User: The target is a transglutaminase domain protein from Opitutae.

Target sequence: MKFRIQHTTHYRYQSPVADSMNDAHLCPVSDSLQNCVEFELHTVPETPAMYRRLDFFLNQVYHFEISAPHTELRVIASSTVETMVDSRELTQPTPTESLKGLERDEQYYDFLHASERVPLEPMFLHEAMEVCSGIDDVRLQIEALMAYVFDEFDYDAEATEVDTPIADALQARHGVCQDFAHVLIALCRSLRIPARYVSGYFWVDPEDRHIAADDNTASHAWVECFLPGIGWLGYDPTHNRLADERYIKVALGRDYADVRPLAGTYRGGGRAQMDVEVQVERLD

Starting binder: DDEHEFDESGRTDEQSKKIMASAQIVIAKRIIERIEERGLTENEEYKYYVEYLKKKIEYLKNN

The predicted pose of the binder on its target:
């Protein structure tokens, strides 16, 4: 499939700010299942210099600075991405014994341990073992954990002990999918399954009214898990499904803190108001 | 100085920690309920674990 993405972030400050320093994870990755054909990043006020680097996880990071006083900042990322159907055999047996030794492999280390947003506590292991009781296949374990997150946190009235009801959290869609991704990662890592956070977009066919329960947001977060013999595979606990060619990856890391779409610092200005608009259009 | 941090989520680090804390509270309560339903509350190992989980829930609610 081929997509055009426009991602606009707009900050409005109560008073002028200066010396803003910004990092953006907005350039989609290119890998065996997707190709970023075109990417542009534009700022208002216009930045005099923009620097691109790779981070530790090989994500593209755009760094820009605005030293002059400004009362607002608009960051406009435009990309064109082609996604491919995954042709790998996804049903081959993956015995849990095959996970043995991955913790000693440098490639998986960061995805097997606690991170800033993903704790590892005995309770995650105990719950994961209960959910996966009698399951000896890694693929089936991940599917059971994903279904657990999807089912148990959709009904969770425990949010009544938090200032934000679950219904209000669903209106802030990006926050809900981020939280589900982190919980699934914690459960997977507790069973020694390498799991990583993915930031990106999810396209919903406008004619598919049975899936379009959301209020026009395309920003999304999900999980990739490593299955020995298969490789990395995408799991979306928000929708309880495998990621497919409608999912556009932007960045990956240990958790959200590694892949913040836009983050940085500024001086002055007081409290900022922030708005995000994402449009994903299918071109073919 | 008056330097500020921001990100696109609109959440502070504290707000993000509270949401994960809520998920942990849900899981801890389910583990406690399961231990009770199985009649394991008089076993010393499970008794210590239930007390640990109750203290963890209280900590997560207050922090």

The structures here are computed, so every effect on binding is a prediction rather than a measurement.

Binder E8 hydrogen-bonds to target H7 and T9, and binder R11 forms a salt bridge with target D179. Can you tell me how binding shifts, if at all, with E8R and R11K?

Advisor: It is predicted to shift downward, so the starting design remains the parent. K11 keeps the bridge, but R8 loses the hydrogen bonds, and binder D7 loses its bridge to target R260. Arginine may fit this site poorly, though either substitution could be responsible.

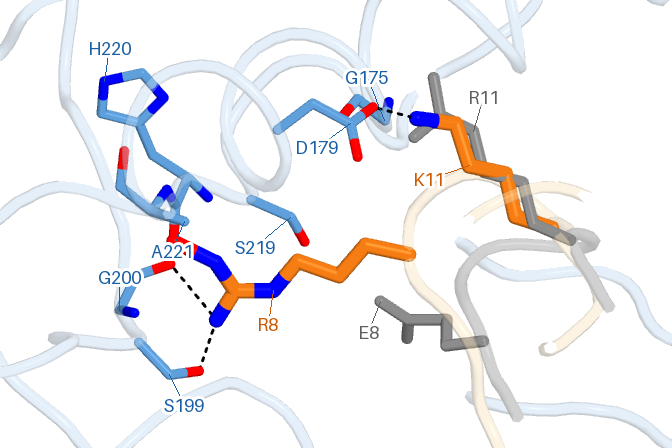
E8R and R11K near target G175, D179 and S219, with the old binder overlaid on the new pose, old side chains gray, new ones orange and target residues blue. Each close-up shows one of several predicted models, with close polar atoms joined by dashes; the text follows the consensus of the predictions, so the two can differ.

User: Up, down or flat for E8S with I31L? E8 also pairs its backbone with target L262, and I31 touches target M123.

Advisor: Flat in the prediction, so the parent stays. S8 keeps the backbone pairing, while L31 touches target M123 and H126. That pairing may matter more than glutamate's side chain.

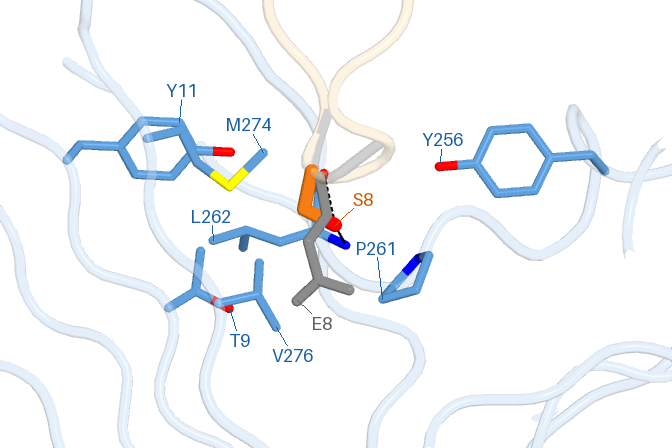
E8S beside target T9, P261 and L262.

User: E3 hydrogen-bonds to target T265, and S16 to target R117. Is E3W with S16N bad news?

Advisor: No, predicted binding rises, and this becomes the parent. W3 lies against target D19, Y266 and R267, while N16 still touches R117. Tryptophan's broad ring plausibly buries more surface, but neither substitution is tested alone.

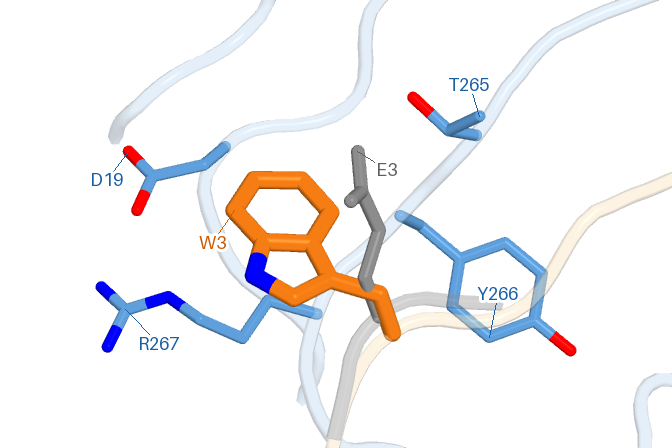
E3W beside target D19, Y266 and R267.

User: F6 rests on target Y11 and the strand from L262 to Y266, and R11 bridges to target D179. How does binding shift with F6I and R11K?

Advisor: Sharply downward in the model, so both are dropped. I6 keeps a backbone bond to target G264 but covers less of the strand, and K11 loses the bridge. Either loss could contribute.

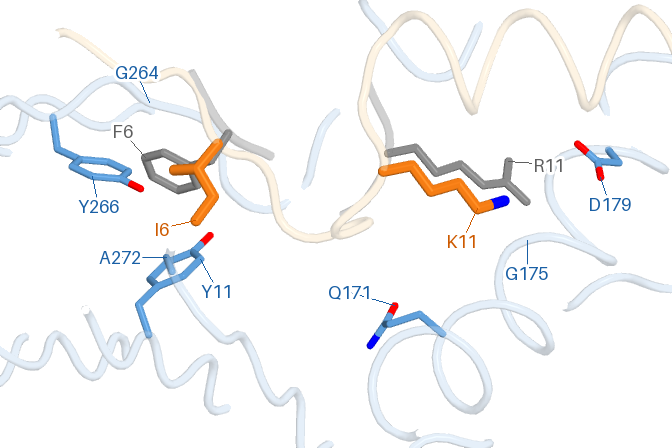
F6I and R11K with target Y11, Y266 and D179.

User: Up, down or flat for R11K alone, at that same bridge?

Advisor: Far down, by prediction, and the parent stands. K11 loses target D179 and only grazes Q171 and G175. Arginine's longer reach and forked tip probably hold the carboxylate better, so this substitution could account for the previous step too.

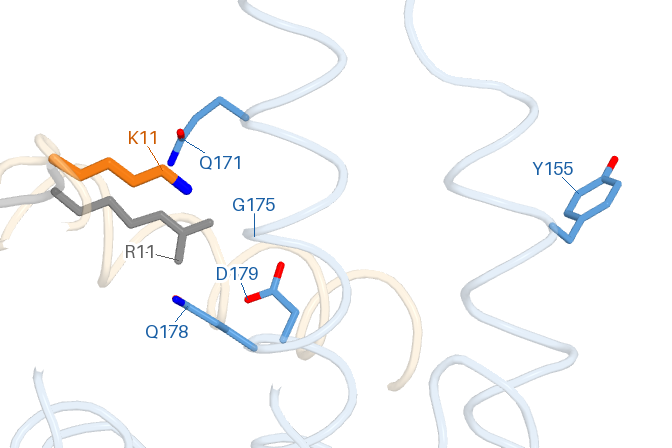
R11K near target Q171, G175 and D179.

User: Y49, on the binder's second helix, leans on target H126. Does Y49F hurt?

Advisor: No, computed binding improves, giving a new parent. F49 touches target P122 as well as H126, and binder Y52 gains contact with P122 and a hydrogen bond to target E121. Removing the hydroxyl may let this helix settle more snugly.

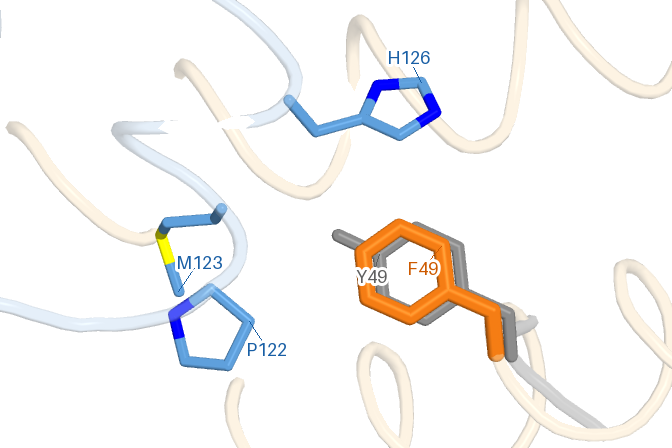
Y49F beside target P122, M123 and H126.

User: N16 touches target R117, and Q24 touches target M123 and F124. What shift comes with N16A and Q24M?

Advisor: Essentially none is predicted, so the parent stays. A16 retains its contact, and M24 additionally reaches target P119 and E121. The extra contact brings no evident gain in this pair.

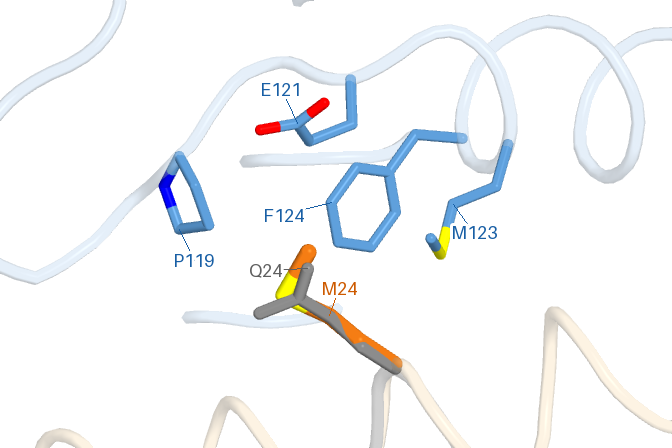
Q24M among target P119, E121, M123 and F124.

User: V26 touches target F153, and R34 forms salt bridges with target E127 and E130. Up, down or flat for V26P with R34N?

Advisor: Steeply down in the prediction, and neither is kept. Both positions lose steady contact with the target. Proline probably distorts the binder's first helix, and asparagine is short and uncharged, but their effects can't be separated.

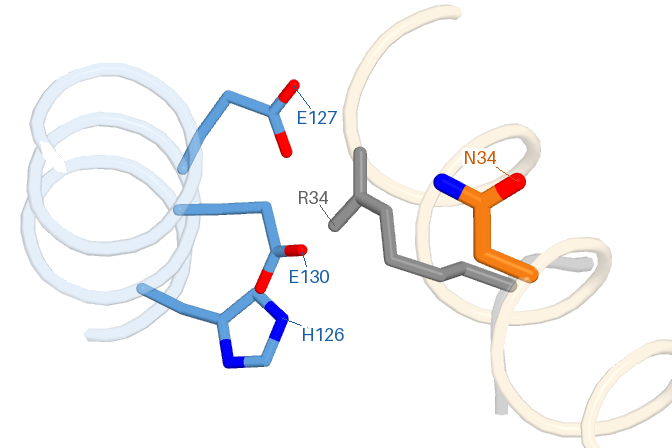
R34N near target H126, E127 and E130.

User: E8 bonds to target H7, T9 and L262, while Y46 just brushes target H126. Is E8Y with Y46F bad news?

Advisor: No, the prediction is neutral, leaving the parent unchanged. Y8 keeps the bonds to H7 and the L262 backbone, and F46 makes no lasting contact. Position 8 seems to accept varied side chains while that backbone pairing survives.

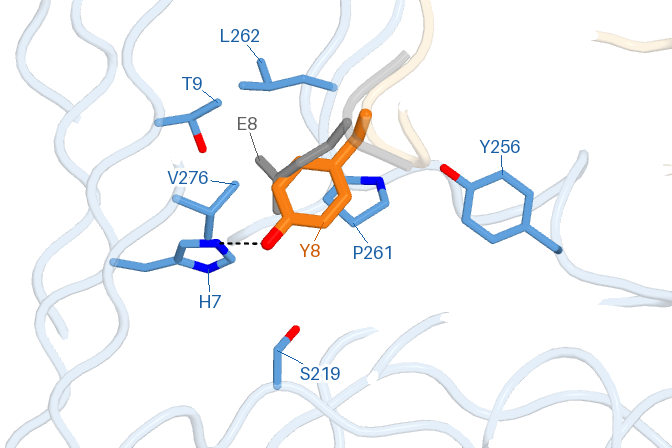
E8Y beside target H7, T9 and L262.

User: A23 touches target F153, and K61 has no stable target contact. How does binding move with A23F and K61E?

Advisor: It is predicted to move upward, and this becomes the parent. F23 reaches target F153, D179, F180 and V183, and binder M20 regains contact with V183. E61 stays off the interface. The ring likely fills a mostly hydrophobic hollow.

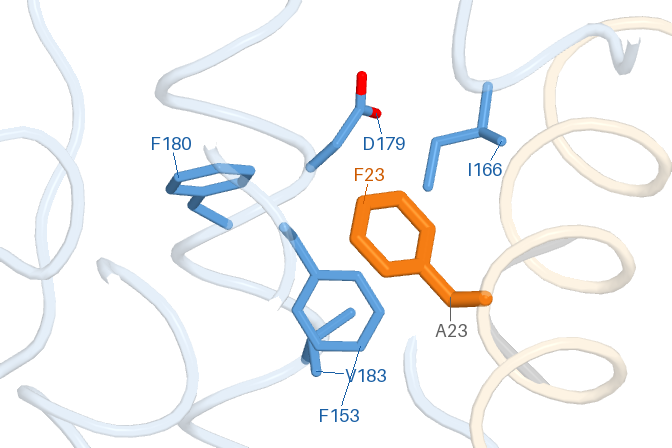
A23F among target F153, D179, F180 and V183.

User: Up, down or flat for F23A, taking that ring out while keeping E61?

Advisor: Down in the model, so F23 stays. A23 touches only target F153, and binder M20 loses V183 again. This isolates position 23 and supports crediting phenylalanine for the previous gain.

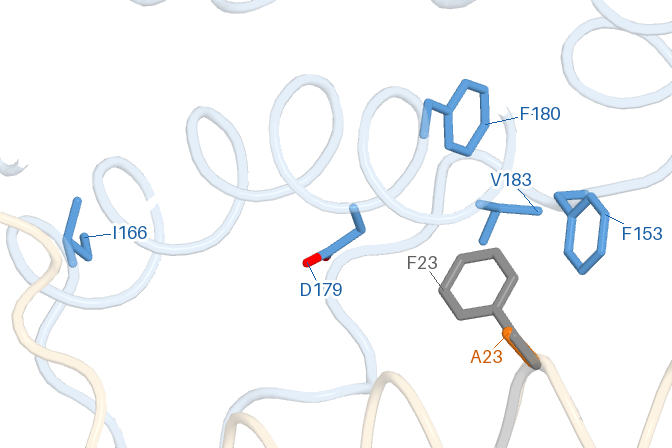
F23A near target F153, F180 and V183.

User: D7 lies against target R260 and A263, and S22 against target I166. Is D7Q with S22K a problem?

Advisor: Yes, predicted binding suffers, and the parent stands. Q7 hydrogen-bonds to R260 but leaves A263, and K22 loses I166. Removing a negative charge beside arginine could hurt, as could a long lysine replacing a small serine.

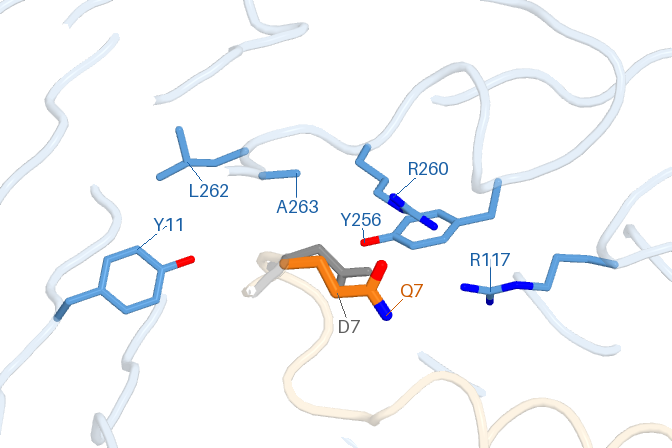
D7Q near target R260 and A263.

User: Q24 sits against target M123 and F124. Does binding shift with Q24E?

Advisor: It holds about level in the prediction, so Q24 stays. E24 keeps both contacts despite approaching the like charge of target E121. As with methionine, the side chain's carbon stem may be what counts.

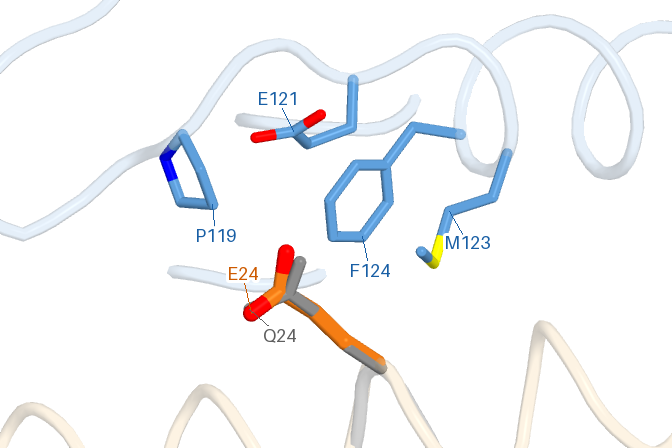
Q24E beside target E121, M123 and F124.

User: R11 bridges to target D179, and R34 to target E127 and E130. Up, down or flat for R11K with R34G?

Advisor: Down, as modelled, and both are discarded. All these bridges vanish, which probably explains the decline. It is milder than with R11K alone on an earlier parent, and the contacts don't explain why.

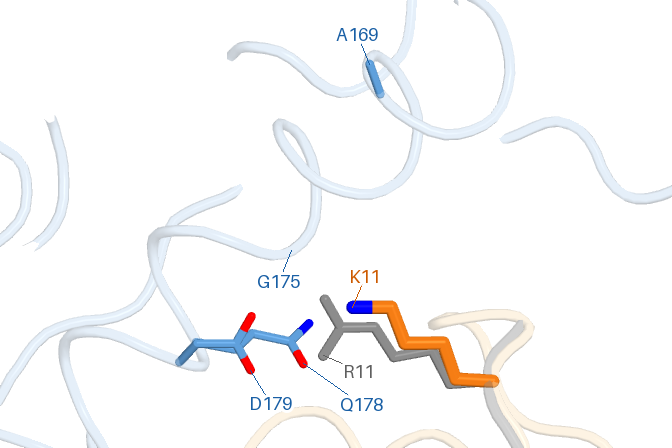
R11K near target G175, Q178 and D179.

User: F6 covers target Y11 and L262 through Y266. Is F6Q bad news?

Advisor: No, predicted binding is about the same, and the parent stays. Q6 keeps the G264 backbone bond, touches target Y11 and Y266, and adds hydrogen bonds to target Y13 and N22. These may offset the lost ring.

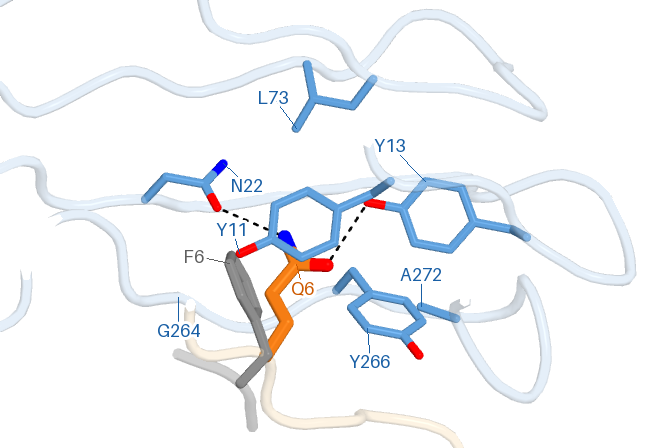
F6Q among target Y11, Y13, N22 and Y266.

User: N16 rests against target R117. How does binding shift, if at all, with N16Q?

Advisor: No real shift is predicted, so N16 stays. Q16 keeps that contact and adds a hydrogen bond to target Q178, which perhaps only replaces bonds to water.

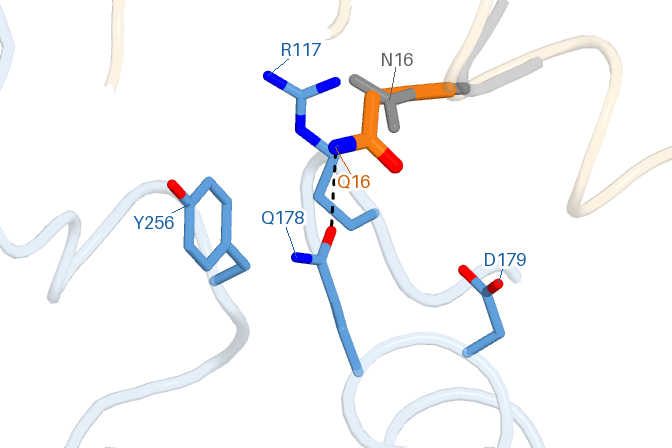
N16Q beside target R117 and Q178.

User: Which design comes out best, and what does this target want?

Advisor: The best carries E3W, S16N, A23F, Y49F and K61E. It is predicted to bind far better than the start, with a confidently modelled interface.

Best binder: DDWHEFDESGRTDEQNKKIMASFQIVIAKRIIERIEERGLTENEEYKYFVEYLKKKIEYLENN

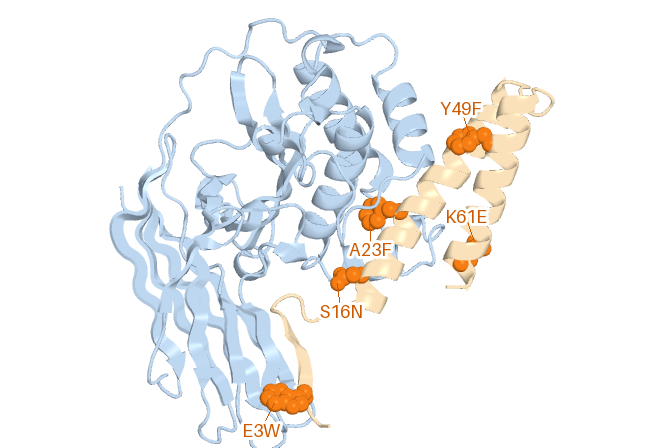
The whole complex, with the target pale blue, the binder pale orange and side chains that differ from the start as orange spheres.

The predictions favor a binder whose backbone pairs with target L262, G264 and Y266 through positions 8, 6 and 4. Position 6 accepts phenylalanine or glutamine, and tryptophan at 3 belongs to a favorable pair. They also favor arginine at 11 facing target D179, phenylalanine at 23 against target F153, F180 and V183, and phenylalanine at 49 beside target P122 and H126.

Binder M20, I27 and I31 supply further hydrophobic contact, and R30, R34, R38 and K56 meet target glutamates, though none is tested alone. Positions 16 and 24 look tolerant.

The clearest things to avoid, by prediction, are lysine at 11 and alanine at 23. E8R, F6I, D7Q, S22K, V26P and the loss of R34 are suspect, but appear only in paired substitutions.